# Designing a helical minibinder against a MoaD/ThiS family protein

The site on this MoaD/ThiS family protein from Verrucomicrobiales poses a mixed chemical problem. Its strands expose phenylalanine and methionine side chains, while the surrounding loops present charges and backbone polar groups. A binder has to cover the greasy surface without depriving its polar neighbours of hydrogen bonds.

Target sequence: MPTIAFSKNIRTHVDVDRTAVAGKTVREALDSVLETQPKLGSYLLDDAGGVRKHVAIFINGESIRDREKLSDAVAESDEIFVMQALSGG

Starting minibinder: MVLKFLDKAEKYIDKLDEEEFKKPDKIYEEMIKIVKEDSEEEGDDEESVKLKKRYVRQMYQILLLNIEEGSDPKFAKENLKDFIEFLKRLQ

Folding the sequences together gives this model.
């Protein structure tokens, strides 16, 4: 199963550790996490269901290409990393 | 091999001040220089050099995103360090 992990500033707001996820796309992998941590949805996704512009998602260290449908493919051994480039507080 | 490069990149990022974080092209150029120097020391093959350059490109994109969002430089530094830590786990 692929894994998903989150940057420290996201984990400050939502208690979510690195975990194995189901799915063959970024969308499916995120939906898997959101089933157990639905509060992440308002932090990561916009009203249209795409990823918010100050959120970055990486597969094995490379940025995803489809930020709207999150259709990028995810392989069995892939590691997904999600971070928030939040403006100064 | 990649771990040594990542340590050097992290040390470089740690010493940058607020004004330097506003110059992403310069940071990119310096990191590419670190890749070249590290790869010569390690005797890297082409694949290792390409991987390190790909990571620098992703760090550059993170830096640009933080600048576009108006992030405080300390948050940009924290985000780059989080990304480097993630890359270390991939190894």
């Amino acid at each position: 199963m692929p894994t998903i992990a989150f940057s420290k500033n996201i984990r400050t707001h939502v208690d979510v550790d690195r975990t194995a996820v189901a799915g063959k796309t970024v969308r499916e992998a995120l939906d898997s996490v959101l089933e157990t941590q639905p509060k992440l949805g308002s932090y990561l996704l916009d009203d249209a269901g795409g990823v918010r512009k100050h959120v970055a998602i990486f597969i094995n260290g490379e940025s995803i290409r489809d930020r709207e449908k999150l259709s990028d493919a995810v392989a069995e051994s892939d590691e997904i990393f999600v971070m928030q480039a939040l403006s100064g507080g | 091999m990649v771990l040594k490069f990542l340590d050097k990149a992290e040390k470089y990022i740690d010493k940058l001040d607020e004004e330097e974080f506003k110059k992403p092209d310069k940071i990119y150029e310096e990191m590419i220089k670190i890749v070249k120097e590290d790869s010569e020391e390690e005797g890297d093959d082409e694949e290792s050099v390409k991987l390190k350059k790909r990571y620098v490109r992703q760090m550059y994109q993170i830096l640009l995103l933080n600048i576009e969002e108006g992030s405080d430089p300390k948050f940009a530094k924290e985000n780059l360090k989080d990304f480097i830590e993630f890359l270390k786990r991939l190894q």

The 91-residue binder met this site with its fourth and fifth helices. Each step altered the best design so far, called the parent, and was compared with it. All structures and changes in binding were computed, and none was checked by experiment.

## 1. Position 58

Changing binder glutamine 58 to alanine was predicted to be helpful. The glutamine had hydrogen bonded to the side chain and backbone of target Ser63, whereas alanine packed on target Phe58. New contacts also formed elsewhere, including binder Phe83 against target Phe81, so the small side chain may have let the helices settle better. This design became the parent.

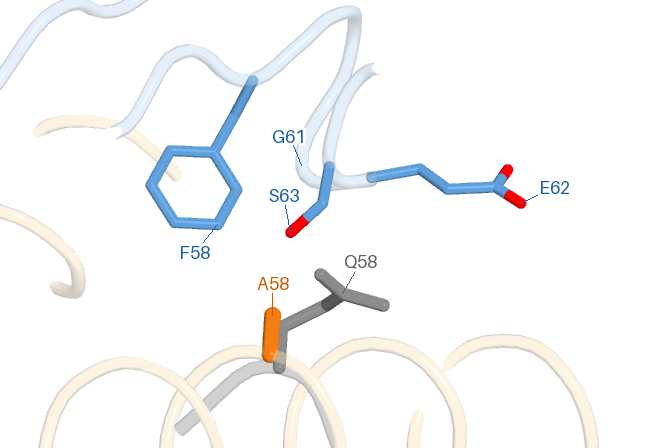
Binder glutamine 58 to alanine near target Phe58 and Ser63, with the old side chain gray, the new one orange and target residues blue. Dashes in these pictures mark polar contacts in a single prediction; the text follows the consensus of the predictions, so the two can differ.

## 2. Position 83

Binder phenylalanine 83 to tyrosine was predicted to be harmless, but no improvement. The ring stayed on target Phe58 and Gly61 and gained a hydrogen bond to the Gly61 backbone, while losing target Phe81. These effects may have cancelled, and the parent was kept.

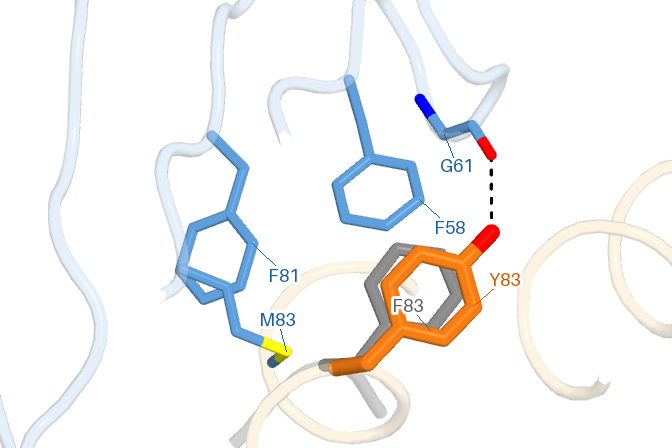
Binder phenylalanine 83 to tyrosine beside target Phe58, Gly61 and Phe81.

## 3. Position 82

The substitution of binder aspartate 82 to serine was predicted to be damaging. Aspartate had rested on target Ser7 and Lys8 and hydrogen bonded to the Lys8 backbone. Serine touched only Ser7, probably being too short to reach that backbone, and was dropped.

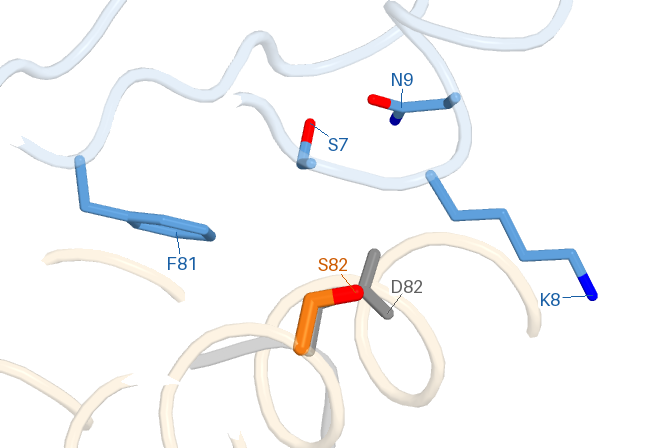
Binder aspartate 82 to serine next to target Ser7 and Lys8.

## 4. Position 79

Binder asparagine 79 to tryptophan was predicted to be very harmful. Asparagine had combined packing on target Met83 with a hydrogen bond to target Asn9. Tryptophan spread across target Met83, Ala85 and Leu86 but lost that bond, and binder Gln61 lost its bond to target Ser63. The bulky ring may have shifted the binder, and the parent stayed.

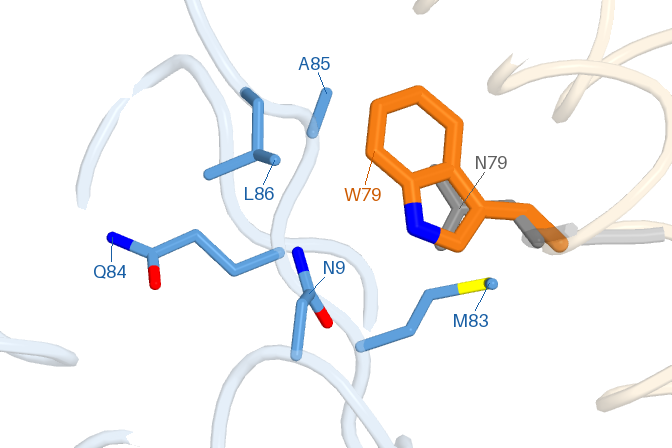
Binder asparagine 79 to tryptophan among target Asn9, Met83, Ala85 and Leu86.

## 5. Position 66

Taking binder asparagine 66 to tyrosine was predicted to be harmful. Both residues packed on target Ala85, and tyrosine added a hydrogen bond to the backbone of target Gln84. Binder Arg89 also came near the similarly charged target Arg18, but the contacts gave no clear explanation. Asparagine was retained.

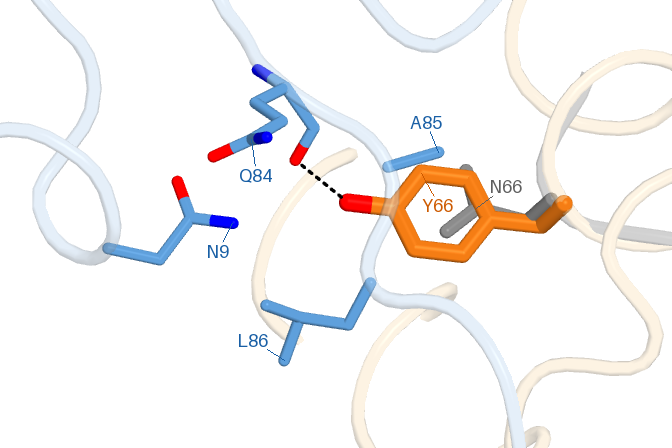
Binder asparagine 66 to tyrosine by target Gln84 and Ala85.

## 6. Position 90

Near the end of the fifth helix, binder leucine 90 to lysine was predicted to be damaging. Leucine had lain against target Asn60 and Glu79. Lysine still touched Glu79 and hydrogen bonded to Asn60, but formed no salt bridge. An exposed hydrogen bond was perhaps a poor exchange for leucine's packing, and the parent stood.

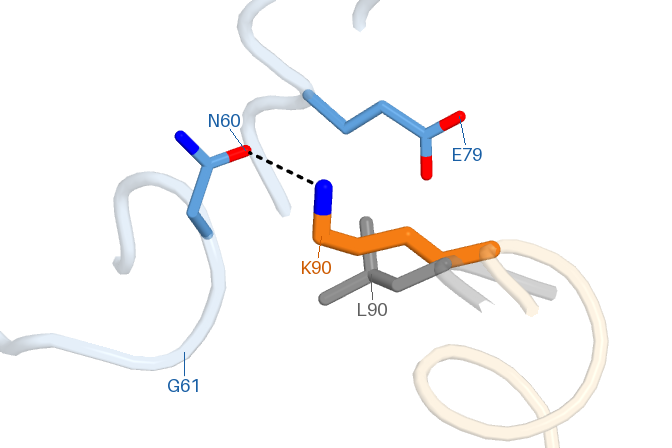
Binder leucine 90 to lysine facing target Asn60 and Glu79.

## 7. Positions 58 and 82

Together, binder alanine 58 to leucine and aspartate 82 to glutamate were predicted to be harmful. Leucine only grazed target Phe58, where alanine had packed. Glutamate preserved aspartate's contacts and added a salt bridge to target Arg11, yet binder Gln61 and Asn79 lost their hydrogen bonds to target Ser63 and Asn9. The longer side chains may have disturbed the fit, though neither could be blamed individually. Both were discarded.

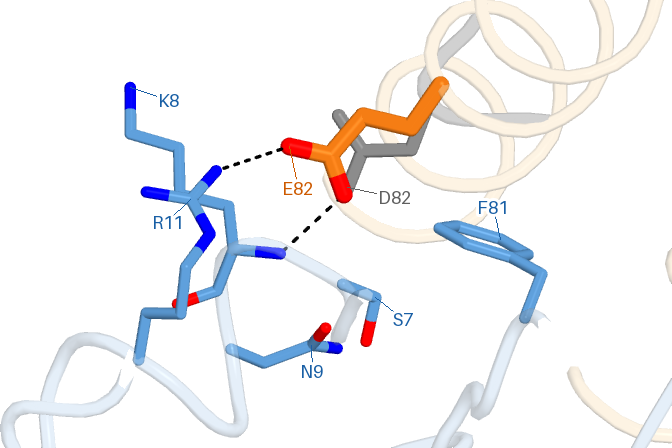
Binder aspartate 82 to glutamate near target Ser7, Lys8 and Arg11.

## 8. Positions 55 and 69

Pairing binder tyrosine 55 to phenylalanine with glutamate 69 to leucine was predicted to be damaging. Phenylalanine packed on target Gly61, which tyrosine had only brushed. Leucine kept glutamate's contact with target His54 but exchanged target Ala85 for Lys53. Removing a negative charge near that lysine could have cost something, but the cause remained unclear. Neither substitution was kept.

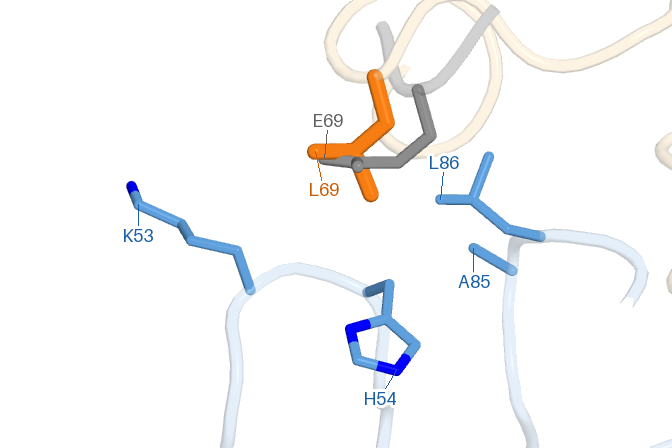
Binder glutamate 69 to leucine beside target Lys53, His54 and Ala85.

## 9. Positions 79 and 83

Binder asparagine 79 to lysine, combined with phenylalanine 83 to asparagine, was predicted to be severely damaging. No reliable bound arrangement emerged, so the new contacts could not be described. The pair removed both the hydrogen-bonding partner of target Asn9 and the ring covering target Phe58, Gly61 and Phe81, and either loss could have mattered. The parent was unchanged.

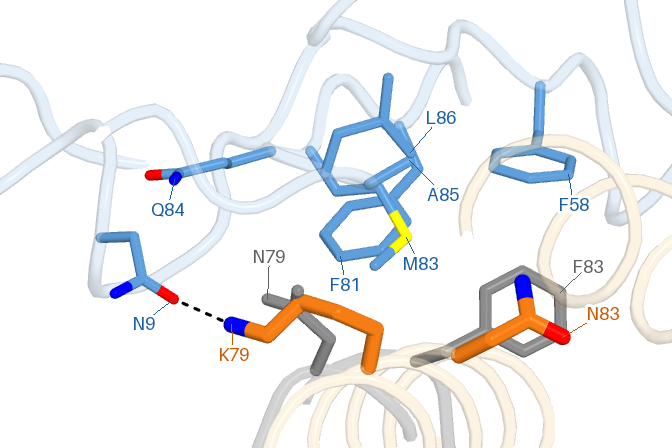
Binder asparagine 79 to lysine and phenylalanine 83 to asparagine, with target Asn9, Phe58, Phe81 and Met83.

## 10. Positions 54 and 69

The combination of binder arginine 54 to methionine and glutamate 69 to phenylalanine was predicted to be advantageous. Methionine still packed on target Glu62, without arginine's salt bridge. Phenylalanine left target Ala85 and lay against target Lys53 and His54, as leucine had in step 8. A flat ring may suit those side chains better, but the accompanying substitutions differed, so credit belonged to the pair. Both entered the new parent.

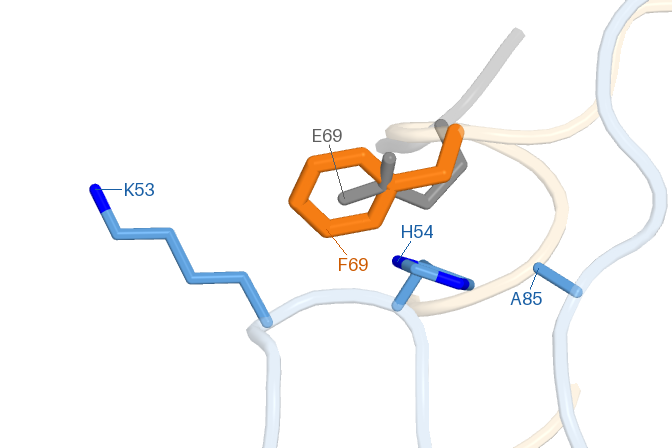
Binder glutamate 69 to phenylalanine alongside target Lys53 and His54.

## 11. Position 72

In the loop between the two helices, binder aspartate 72 to proline was predicted to be tolerated, with no real change. Aspartate had no lasting target contact, while proline touched target Gly88. Binder Ser71 gained a hydrogen bond to the target Leu86 backbone as binder Asn79 lost one to the target Gln84 backbone, possibly an even trade. Proline was not carried forward.

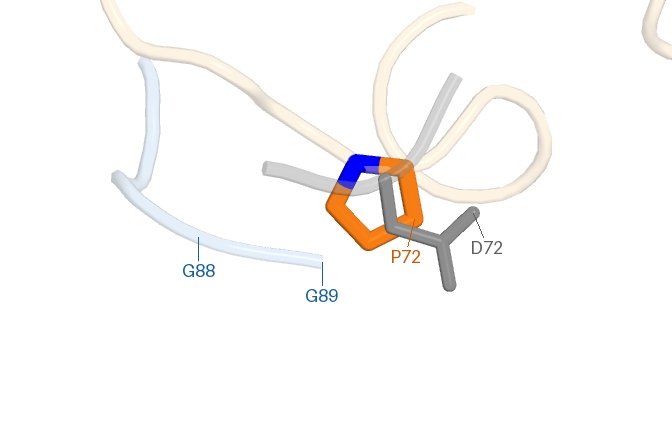
Binder aspartate 72 to proline near target Gly88 and Gly89.

## 12. Position 90

Binder leucine 90 to histidine was predicted to be harmful. Histidine retained the packing on target Asn60 and Glu79 and added a hydrogen bond to Glu79. As with lysine, the new bond may not have repaid the cost of taking a polar side chain out of water. Leucine stayed.

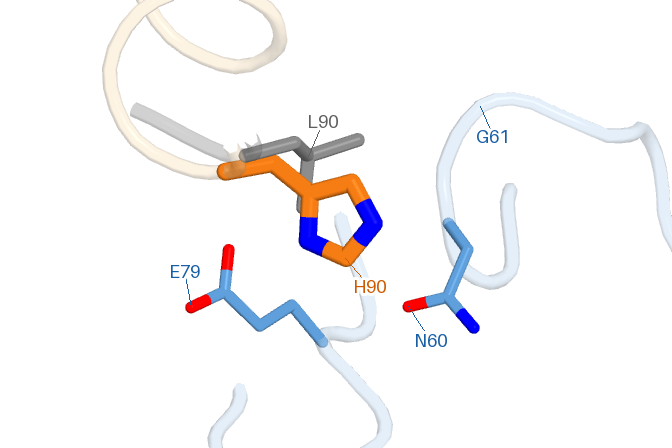
Binder leucine 90 to histidine against target Asn60 and Glu79.

## 13. Position 82

Changing binder aspartate 82 to tyrosine was predicted to be highly damaging. The ring packed on target Lys8, but the hydrogen bond to its backbone disappeared. Serine had lost the same bond, which suggested that a well-placed carboxylate mattered here, with tyrosine's bulk perhaps adding to the penalty. Aspartate was kept.

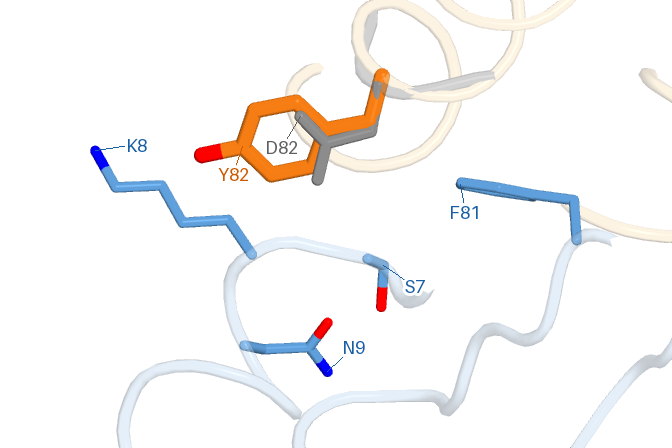
Binder aspartate 82 to tyrosine at target Ser7 and Lys8.

## 14. Position 86

For binder phenylalanine 86 to tyrosine, the effect was predicted to be helpful. Phenylalanine had packed on target Asn60, Glu79 and Phe81. Tyrosine kept those contacts, added target Gly61, and hydrogen bonded to the backbones of Asn60, Gly61 and Glu79. Its hydroxyl apparently satisfied backbone groups at no cost in packing, unlike the tyrosine in step 2. This design became the parent.

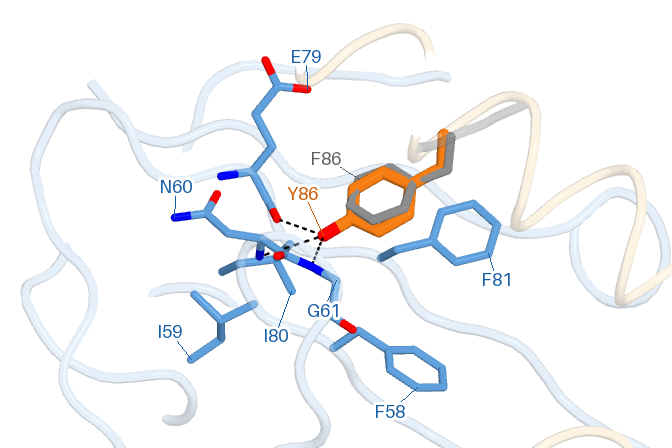
Binder phenylalanine 86 to tyrosine among target Asn60, Gly61, Glu79 and Phe81.

## 15. Positions 71 and 86

Binder serine 71 to asparagine, together with tyrosine 86 to tryptophan, was predicted to be harmful. Serine had scarcely reached target Leu86, whereas asparagine hydrogen bonded to the backbones of target Ala85 and Ser87. Tryptophan extended the packing to target Phe58 and Ile80 but lost all of tyrosine's backbone bonds, a plausible cost. Binder Asn79 also lost its bond to target Gln84, and the pair was set aside.

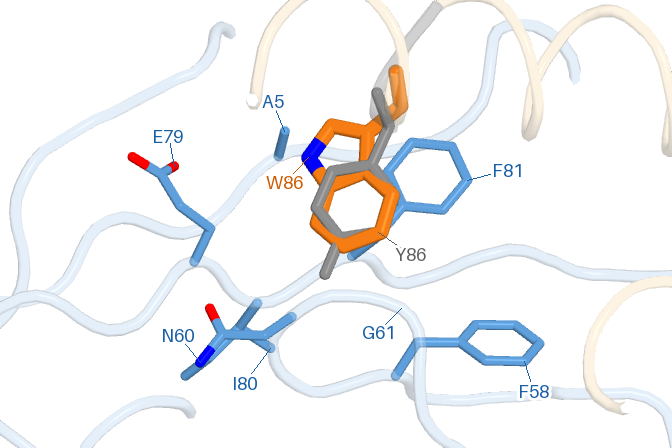
Binder tyrosine 86 to tryptophan with target Phe58, Asn60, Gly61, Glu79 and Ile80.

## 16. Position 86

On its own, binder tyrosine 86 to tryptophan was predicted to be damaging. Again the larger ring covered more surface but lost the backbone hydrogen bonds, and binder Phe83 lost contact with target Met83. Tryptophan was thus sufficient for a setback without the loop substitution, probably because it lacked tyrosine's hydroxyl. Tyrosine remained.

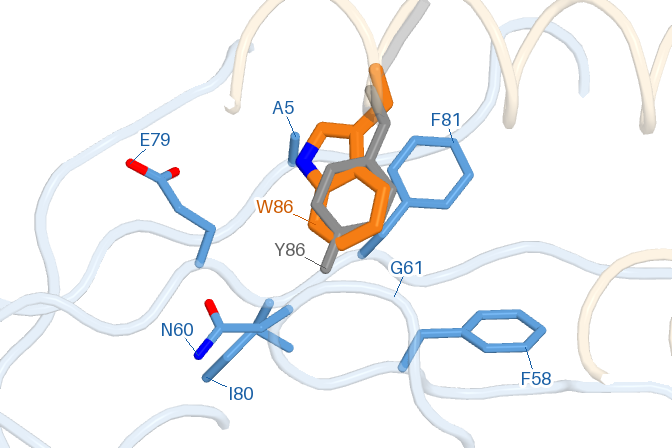
Binder tyrosine 86 to tryptophan amid target Phe58, Asn60, Gly61, Glu79 and Phe81.

## The resulting design and what the target wants

The best design came from step 14 and carried arginine 54 to methionine, glutamine 58 to alanine, glutamate 69 to phenylalanine and phenylalanine 86 to tyrosine. It was predicted to bind far better than the starting design, with a confidently modelled interface.

Final sequence: MVLKFLDKAEKYIDKLDEEEFKKPDKIYEEMIKIVKEDSEEEGDDEESVKLKKMYVRAMYQILLLNIEFGSDPKFAKENLKDFIEYLKRLQ

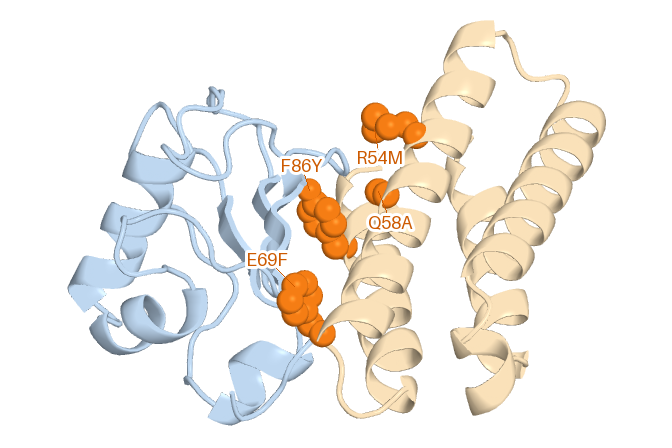
The whole final complex, with the target pale blue, the binder pale orange and side chains that differ from the start as orange spheres.

The predictions favored a nonpolar centre over target Phe58, Phe81 and Met83, formed by a small residue at binder position 58, an aromatic ring at 83 and the untested Ile62. Around it they favored precisely placed polar groups: binder Asn79 by the target Gln84 backbone, binder Asp82 at the target Lys8 backbone, and binder Tyr86 bonding to the backbones of target Asn60, Gly61 and Glu79. At the edges they preferred binder Leu90 and Asn66, along with binder Met54 and Phe69 as a pair.

They argued against bulky rings at binder positions 66, 79 and 82, serine at 82, tryptophan at 86, and lysine or histidine at 90. Extra contacts alone were a poor guide, especially when they came at the expense of hydrogen bonds to the target's backbone.